Researcher: A proline in a target loop sits at the heart of this site on Atu4866, a protein from Acidovorax.

The target sequence is: MFETGRWNVTDPTGKHVGVVEGDEYVRDGEHLLYRIDGNELYSAGPEGRLYGFIEGDLVIAPATSALLLRFVQE

The starting antibody Fv is: VH: QVQLVQSGAEVKKPGASVKVSCKASGYTFTSNTLNWMRQAPGQGLEWMGWIYPRTGEAKYADKFQGRVTFTLDTSISTAYMELSRLRSDDTAVYYCARANRRAAGLDYWGQGTLVTVSS VL: DVVMTQSPLSLPVTLGQPASISCRSSQSVDPKDPNTYLHWYLQKPGQSPQLLIYKISNRYSGVPDRFSGSGSGTDFTLKISRVEAEDVGVYYCMQADPNTFTFGQGTKLEIK

The two are predicted to dock like this:
Amino acid sequence: MFETGRWNVTDPTGKHVGVVEGDEYVRDGEHLLYRIDGNELYSAGPEGRLYGFIEGDLVIAPATSALLLRFVQE
Amino acid sequence: QVQLVQSGAEVKKPGASVKVSCKASGYTFTSNTLNWMRQAPGQGLEWMGWIYPRTGEAKYADKFQGRVTFTLDTSISTAYMELSRLRSDDTAVYYCARANRRAAGLDYWGQGTLVTVSS
Amino acid sequence: DVVMTQSPLSLPVTLGQPASISCRSSQSVDPKDPNTYLHWYLQKPGQSPQLLIYKISNRYSGVPDRFSGSGSGTDFTLKISRVEAEDVGVYYCMQADPNTFTFGQGTKLEIK
């Protein structure tokens, strides 16, 4: 779904978090934040833990069900 | 009214398995993750893991990995926790609880199910 | 792994007096990190736990305003301005991240 174009990533209030463009990583500048893998979002660190479920353009916390992030195409 | 109703108390021998049910009502069952906790007599709360009813995906705390399984029957809005190879230190009250999307915490809890493991 | 440490573990309080319970996390709950939260629960005798305070300082529905939460980083406090008989029970802090929950050991509040 995010394979083409430039996607802004925001928190639930619309505050900018990062960008997805050209690969599976959500970045803030040079810093890797998350890695997209199918319908799942992982932390980008060496641990690679499940961060959330991707449902459409939303990221939902697994344990809390809270909205974590939103993808917004530029 | 949101409600989580758990199955009744169980007495088991070491080496057996137990399956605790948690029936949800008053909300859309698939919209909220369910978490399982336990509490040994006189002890604190311990998180066991979660199951997400929309996808059936589950995560287990490391301590329980390999012994616990979470399952669902969405047609009756019910979650299950099965704990195998029971030991006496598995004696506890087991709780299910619903994750609240706004609070990012556990707002509704089942009444608890006492599981006693004795020789 | 996150470790939550509460103090005191036993808290005898005179009716009508204030009470304070501390919770320390081994990992920072950063106000600028929107994905990790600190909550407080009360388990009254013979009952299931109930959510008191979520996200450090927000009272859950129906919680009296004599309960307040504060803190940042690794150090958090639950305060009861005037303890009432119905406040007896075990208080737990809990750290939530998107993937896991971790409870403190509990603080037993009782009237002396």
């Amino acid at each position: 779904m995010f394979e083409t174009g430039r996607w802004n990533v925001t928190d639930p209030t619309g505050k900018h978090v990062g960008v997805v463009e050209g690969d599976e990583y959500v970045r803030d500048g040079e810093h890797l934040l998350y890695r997209i893998d199918g319908n799942e979002l992982y932390s980008a660190g060496p641990e690679g833990r499940l961060y959330g479920f991707i449902e459409g353009d939303l990221v939902i916390a697994p344990a809390t069900s809270a909205l974590l992030l939103r993808f917004v195409q530029e | 009214q949101v409600q989580l109703v758990q199955s009744g108390a169980e007495v088991k021998k070491p080496g057996a398995s137990v399956k605790v049910s948690c029936k949800a009502s008053g909300y859309t069952f698939t919209s909220n993750t369910l978490n399982w906790m336990r509490q040994a007599p006189g002890q604190g709360l311990e998180w066991m893991g979660w199951i997400y009813p929309r996808t059936g995906e589950a995560k287990y705390a490391d301590k329980f990995q390999g012994r616990v399984t979470f399952t669902l029957d969405t047609s009756i809005s019910t979650a299950y926790m099965e704990l195998s190879r029971l030991r006496s230190d598995d004696t506890a009250v087991y709780y299910c609880a619903r994750a609240n999307r706004r609070a990012a915490g556990l707002d509704y809890w089942g009444q608890g199910t006492l599981v006693t493991v004795s020789s | 792994d996150v470790v939550m440490t509460q103090s005191p573990l036993s808290l005898p309080v005179t009716l009508g007096q204030p009470a304070s319970i501390s919770c320390r996390s081994s990992q920072s709950v950063d106000p600028k990190d929107p994905n990790t939260y600190l909550h407080w629960y009360l388990q009254k005798p013979g009952q299931s736990p109930q959510l008191l305070i979520y996200k450090i300082s927000n009272r859950y529905s129906g919680v009296p305003d004599r309960f307040s939460g504060s803190g940042s980083g690794t150090d958090f406090t639950l305060k009861i301005s005037r303890v009432e008989a119905e406040d007896v029970g075990v208080y737990y802090c809990m750290q939530a991240d998107p993937n896991t929950f971790t409870f403190g050991q509990g603080t037993k509040l009782e009237i002396k």

How do they meet?

Modeller: Every structure and change in binding here is computed, not measured. Numbering runs sequentially along each chain, and residues without a chain label belong to the target. The loop from Pro62 to Ser65 is held by hydrogen bonds from heavy-chain Thr33, heavy-chain Asn35 and light-chain Pro98, while heavy-chain aromatic rings meet nearby Phe53.

Researcher: Does the binder attach better with light-chain Asp97Ser and Asn99Ser?

Modeller: No, it is predicted to attach about as before. These CDR-L3 substitutions give up a salt bridge to Arg49, a hydrogen bond to the Leu50 backbone and packing against Leu50. The short serines only graze the target, so those contacts seem dispensable. The start remains the working design.

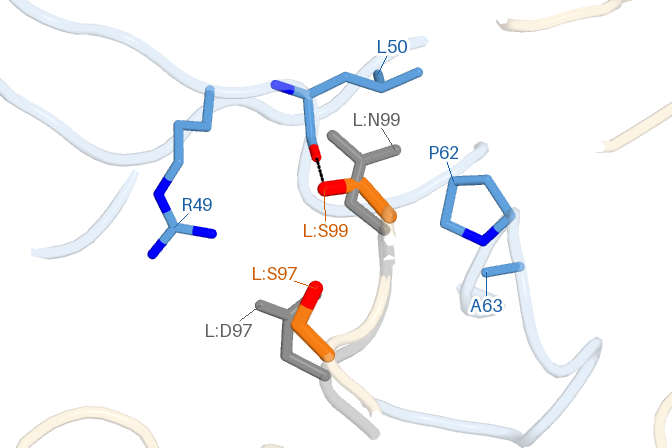
Light-chain Asp97Ser and Asn99Ser near Arg49 and Leu50, with old side chains gray, new ones orange and target residues blue. Each close-up shows one of several predicted models, with close polar atoms joined by dashes; the text counts only contacts that most of the models share.

Researcher: What happens with heavy-chain Trp50Met, Tyr52Lys and Arg101Val plus light-chain Thr100Met?

Modeller: Predicted binding decreases sharply. Heavy-chain Trp50 ordinarily covers Leu50, Phe53, Pro62 and Ala63, heavy-chain Tyr52 meets Phe53 and Glu55, and heavy-chain Arg101 rests on Ser65. Losing both aromatic rings may be the cause, but this candidate cannot be placed reliably, and the four effects are inseparable.

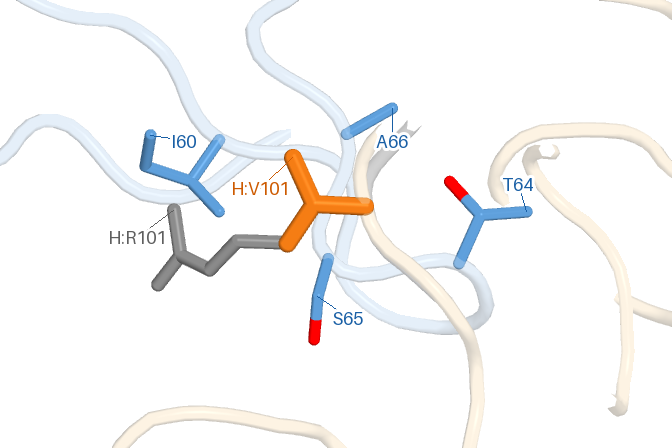
Heavy-chain Arg101Val, overlaid on the working design's pose near Thr64 and Ser65.

Researcher: In brief, what follows from heavy-chain Trp50Ile and Ala104Ser?

Modeller: A large predicted decline. The new contacts are uncertain, but isoleucine lacks tryptophan's broad face, and serine adds polarity where heavy-chain Ala104 meets Thr64. Both candidates that replace heavy-chain Trp50 fare badly, which suggests the ring matters, although neither isolates it.

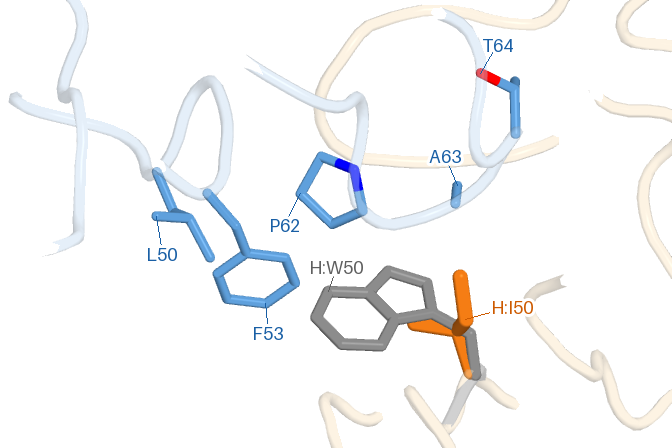
Heavy-chain Trp50Ile, overlaid on the working design's pose near Phe53, Pro62 and Ala63.

Researcher: Do heavy-chain Ser31Asp and Tyr52Arg make it attach better?

Modeller: No, modelled attachment is about the same. Arginine keeps tyrosine's contact with Phe53, reaches Pro62 and exchanges the Glu55 hydrogen bond for a salt bridge, plausibly an even trade. Heavy-chain position 31 still only brushes Ser65, and heavy-chain Trp50 loses its Leu50 contact.

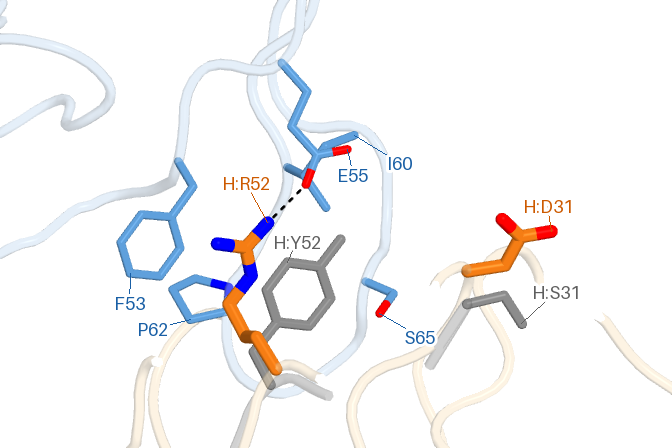
Heavy-chain Tyr52Arg and Ser31Asp with Phe53, Glu55, Pro62 and Ser65.

Researcher: What does heavy-chain Ala99Asn do to binding?

Modeller: It is predicted to decrease. This CDR-H3 alanine sets its methyl group against Thr64. No dependable pose emerges for asparagine, but as the only substitution it suggests a spot that poorly accommodates a larger, polar group.

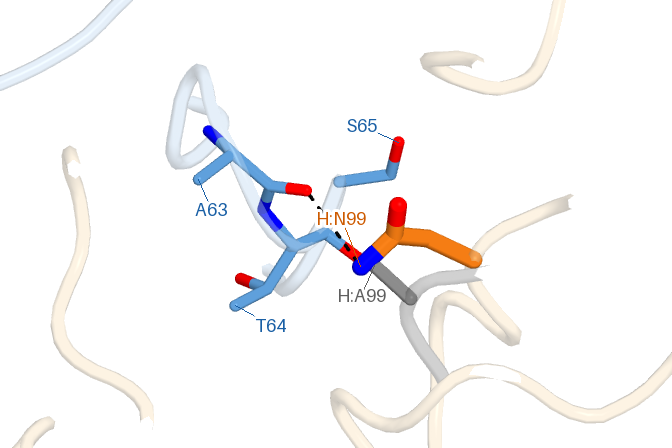
Heavy-chain Ala99Asn beside Ala63, Thr64 and Ser65.

Researcher: And the consequence of heavy-chain Ser31Arg?

Modeller: Essentially none is predicted. Serine and arginine both merely skim Ser65. With either charge tolerated, this CDR-H1 position appears peripheral.

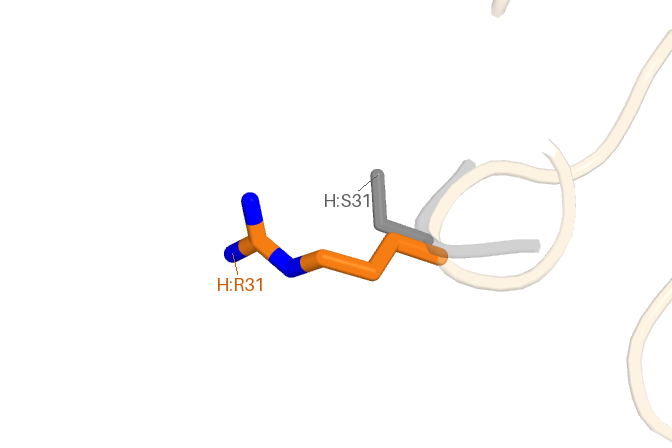
Heavy-chain Ser31Arg, with no target residue close enough to draw.

Researcher: Is attachment better with heavy-chain Ala99Thr and light-chain Asn35Val?

Modeller: No, it is expected to attach less well. Light-chain Asn35 lies against Tyr51 and hydrogen-bonds to it, a bond valine's side chain cannot make. Branched threonine may also crowd Thr64. With the pose unresolved, either could be responsible.

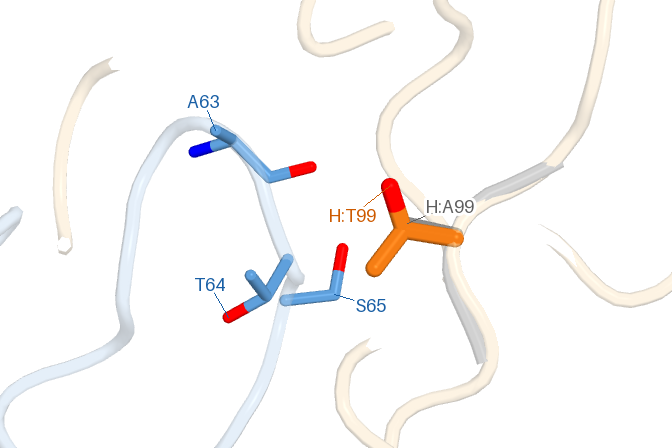
Heavy-chain Ala99Thr, overlaid on the working design's pose near Thr64.

Researcher: What happens with heavy-chain Arg54Gly?

Modeller: Computed binding stays put. Arginine forms a salt bridge with Glu55, while glycine makes no lasting contact. The bridge may add little here, since pairing charges costs them some hydration. The working design keeps the arginine.

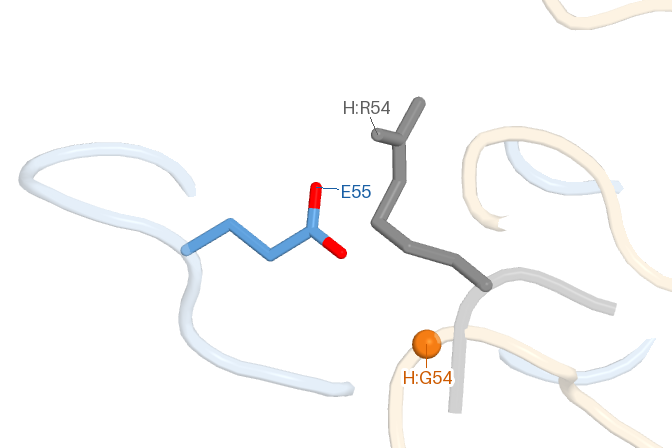
Heavy-chain Arg54Gly beside Glu55.

Researcher: Briefly, what is the effect of heavy-chain Arg101Gln?

Modeller: None to speak of in the prediction. Glutamine rests on Ser65 as arginine does, though heavy-chain Trp50 slips off Leu50. The Ser65 contact apparently needs no positive charge.

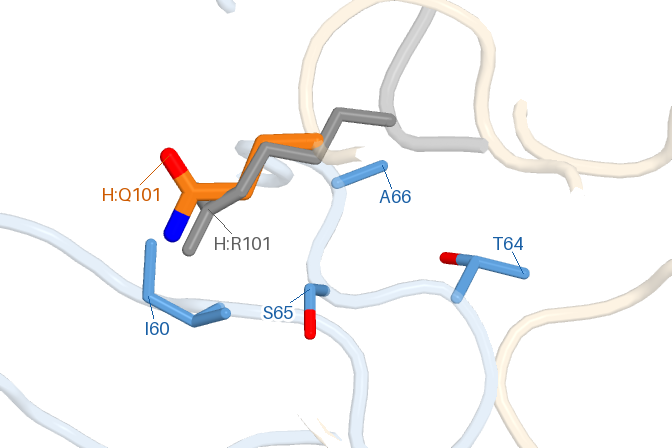
Heavy-chain Arg101Gln with Ile60, Thr64, Ser65 and Ala66.

Researcher: Does it attach better after heavy-chain Asn100Thr and light-chain Pro98Phe?

Modeller: No, predicted attachment is weaker. Light-chain Pro98 nestles among Tyr51, Ala61 and Leu68, and its backbone hydrogen-bonds to that of Ala63. Heavy-chain Asn100 hardly reaches Thr64, so losing the compact, rigid proline is the likelier cause, though the new arrangement is uncertain.

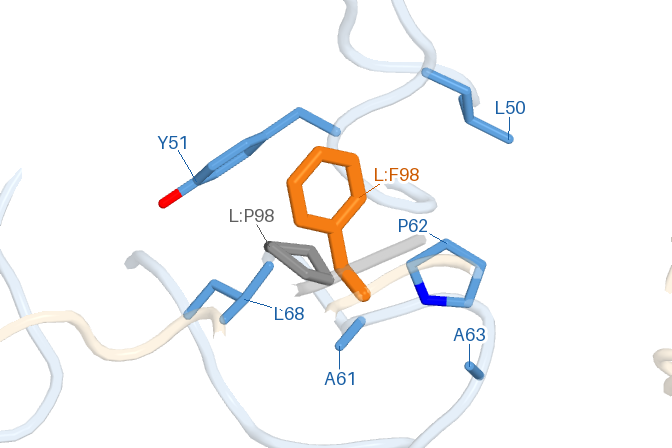
Light-chain Pro98Phe among Tyr51, Ala61, Ala63 and Leu68.

Researcher: How does binding respond to heavy-chain Asn32Arg and Asn100Ser with light-chain Asp97Arg and Pro98Glu?

Modeller: It decreases in the model. The two heavy-chain asparagines have only marginal contacts. In the light chain, arginine replaces the salt-bridge partner of Arg49 and could repel it, while glutamate brings charge into proline's largely nonpolar niche. No trustworthy pose confirms either explanation.

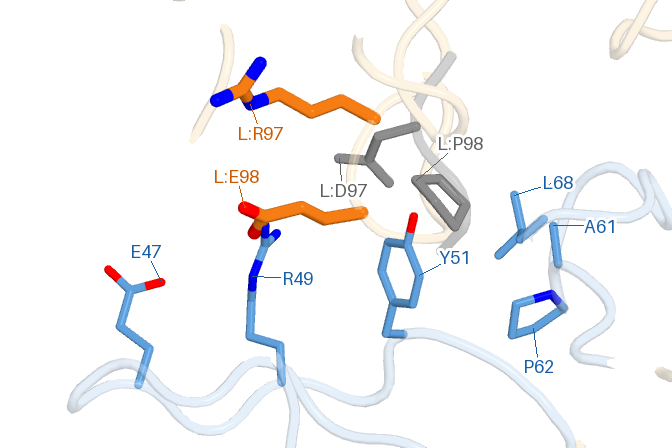
Light-chain Pro98Glu and Asp97Arg, overlaid on the working design's pose near Arg49 and Tyr51.

Researcher: How would you sum up heavy-chain Arg54Trp with Ala99Thr?

Modeller: A steep computed decline. Tryptophan cannot keep the Glu55 salt bridge, but glycine loses that harmlessly. Added bulk, there or against Thor64, is therefore a better guess, although the candidate's placement is unclear.

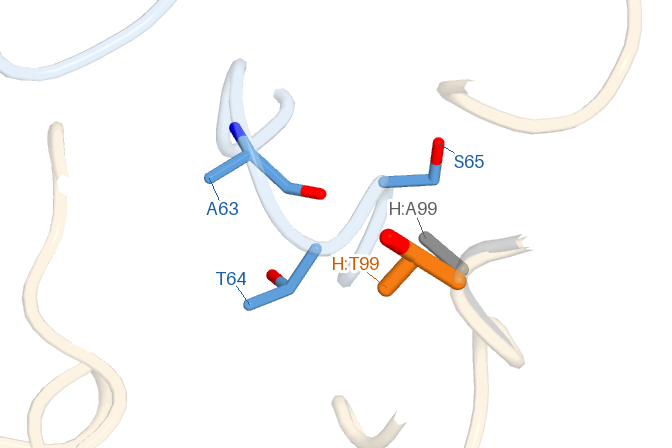
Heavy-chain Ala99Thr, overlaid on the working design's pose beside Ala63, Thor64 and Ser65.

Researcher: Do heavy-chain Arg54Phe and light-chain Phe101Tyr improve attachment?

Modeller: No, it is predicted to attach less well. Light-chain Phe101 presses against Ala63 and Thor64, where an extra hydroxyl may lack room or a partner. The ring replacing the arginine beside Glu55 could also contribute, and there is no reliable geometry to decide.

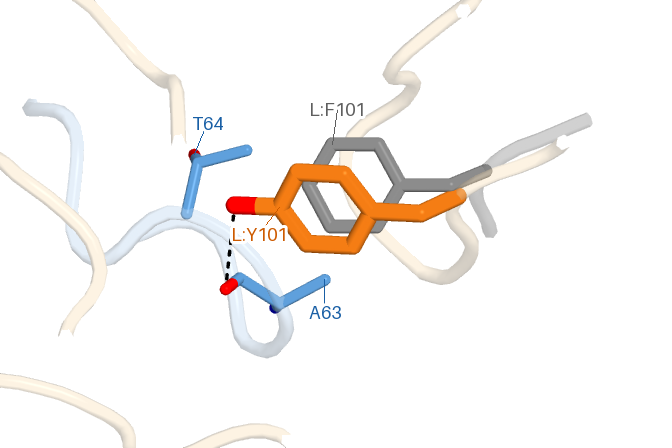
Light-chain Phe101Tyr beside Ala63 and Thor64.

Researcher: What happens with heavy-chain Glu57Met and Ala99Met plus light-chain Ala96Leu and Asn99Asp?

Modeller: Modelled binding decreases. Both alanines lie by Thor64, so enlarging them may crowd the target loop. The other substitutions alter residues touching Phe53 and Leu50. The complex is too uncertain to single out a cause.

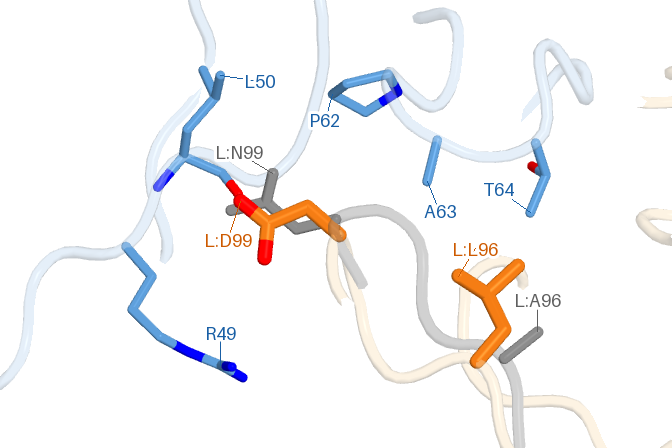
Light-chain Asn99Asp and Ala96Leu, overlaid on the working design's pose near Leu50 and Thr64.

Researcher: What is the short verdict on heavy-chain Thr33Asn with Ala99Val?

Modeller: A predicted decline. Heavy-chain Thr33 hydrogen-bonds to Ser65 and the Pro62 backbone, a geometry asparagine may not reproduce. The new pose is unsettled, but valine is another enlargement of heavy-chain Ala99 that accompanies a loss, pointing to size more than polarity.

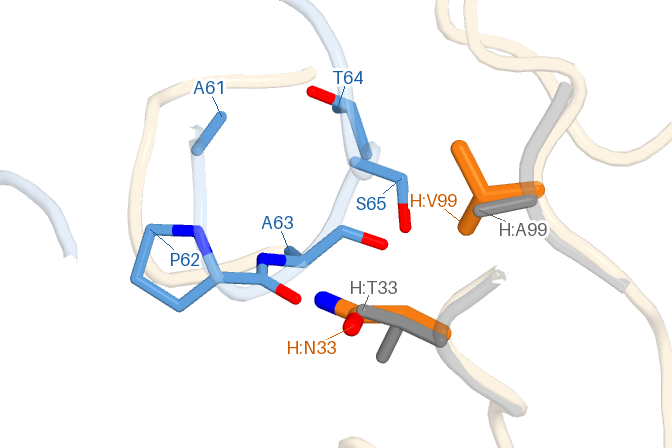
Heavy-chain Thr33Asn and Ala99Val, overlaid on the working design's pose near Pro62, Thor64 and Ser65.

Researcher: Does it attach better with heavy-chain Arg102Ser and light-chain Phe101Leu?

Modeller: Yes, it is predicted to attach far better. Leucine only grazes Ala63 and Thor64, where phenylalanine presses on them, and heavy-chain Tyr52 gains contact with Ile60. Heavy-chain position 102 has no stable target contact before or after. The smaller leucine may let the loop settle, but the contacts do not explain so large a gain, and neither substitution is isolated. Both enter the working design.

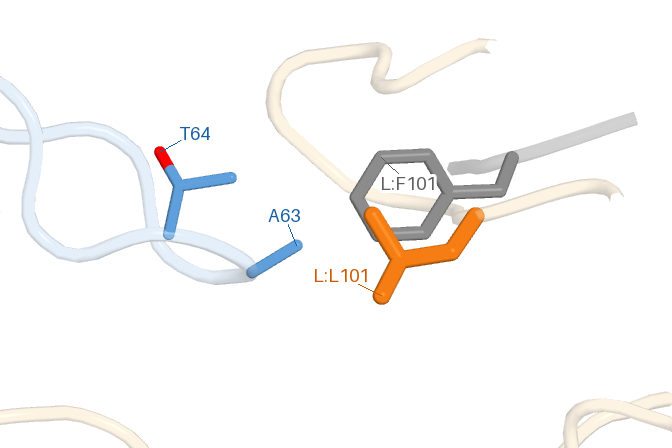
Light-chain Phe101Leu beside Ala63 and Thor64.

Researcher: What happens on adding heavy-chain Glu57Gly and light-chain Pro34Leu, Asn35Asp and Asn99Leu?

Modeller: Predicted binding increases. Glycine gives up contact with Phe53 but removes a negative charge near Glu40. Light-chain Leu34 reaches Asp11 and Pro12, whereas the proline only brushes Leu68. Light-chain Asp35 preserves the Tyr51 hydrogen bond, and light-chain Leu99 trades a bond to the Leu50 backbone for nonpolar contact with Leu50 and Pro62. Elsewhere, light-chain Pro98 regains packing on Tyr51, while heavy-chain Thr33 loses its packing on Pro62. Less repulsion and more hydrophobic burial may both help. All four are carried forward.

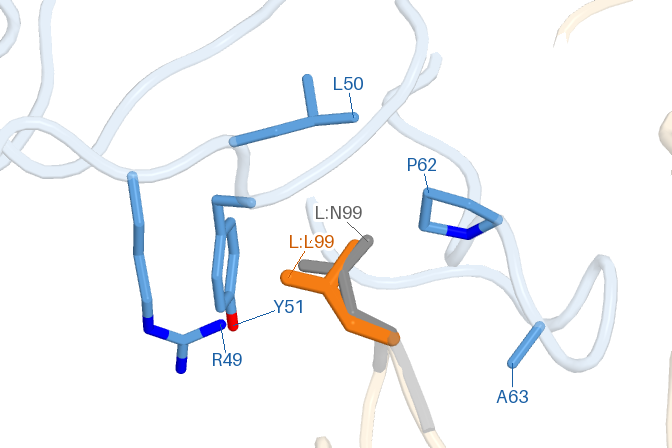
Light-chain Asn99Leu with Leu50, Tyr51 and Pro62.

Researcher: In brief, what does heavy-chain Arg54Gly do in this working design?

Modeller: An improvement is predicted. The Glu55 salt bridge goes, and neighbouring heavy-chain Thr55 now lies against Phe53. The same substitution is neutral in the starting design, so context matters: perhaps, with heavy-chain Gly57 present, another glycine lets CDR-H2 bend closer. It is kept.

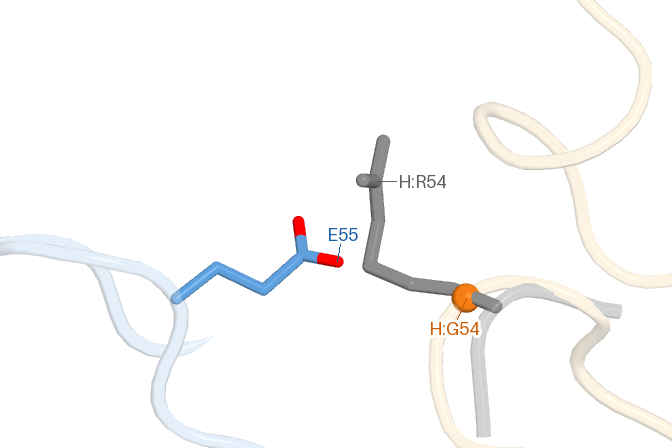
Heavy-chain Arg54Gly near Glu55.

Researcher: Which design is best overall?

Modeller: This one, with far better predicted binding than the start. It carries heavy-chain Arg54Gly, Glu57Gly and Arg102Ser, and light-chain Pro34Leu, Asn35Asp, Asn99Leu and Phe101Leu.

Its sequence is: VH: QVQLVQSGAEVKKPGASVKVSCKASGYTFTSNTLNWMRQAPGQGLEWMGWIYPGTGGAKYADKFQGRVTFTLDTSISTAYMELSRLRSDDTAVYYCARANRSAAGLDYWGQGTLVTVSS VL: DVVMTQSPLSLPVTLGQPASISCRSSQSVDPKDLDTYLHWYLQKPGQSPQLLIYKISNRYSGVPDRFSGSGSGTDFTLKISRVEAEDVGVYYCMQADPLTLTFGQGTKLEIK

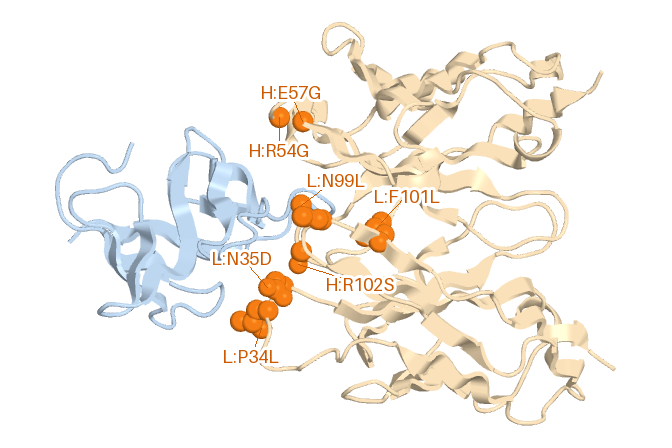
The whole final complex, with the target pale blue, the binder pale orange and side chains that differ from the start as orange spheres.

Researcher: What does this target want from a binder?

Modeller: The predictions favor a close, uncrowded fit around Pro62 to Ser65. In the heavy chain, that means Thr33 and Asn35 for hydrogen bonds, small alanines at 99 and 104, and a broad ring at 50. Heavy-chain position 52 suits a side chain that covers Phe53 and bonds to Glu55, as tyrosine and arginine do. In the final design, heavy-chain Arg101 also pairs with Glu55.

In the light chain, they favor proline at 98, a hydrogen-bonding group at 35 and leucines at 34, 99 and 101, though each leucine arrives alongside other substitutions. Glycines suit heavy-chain positions 54 and 57 together. They argue against adding bulk beside Thor64 and, more tentatively, against replacing heavy-chain Trp50 or light-chain Pro98, or leaving negative charge near Glu40.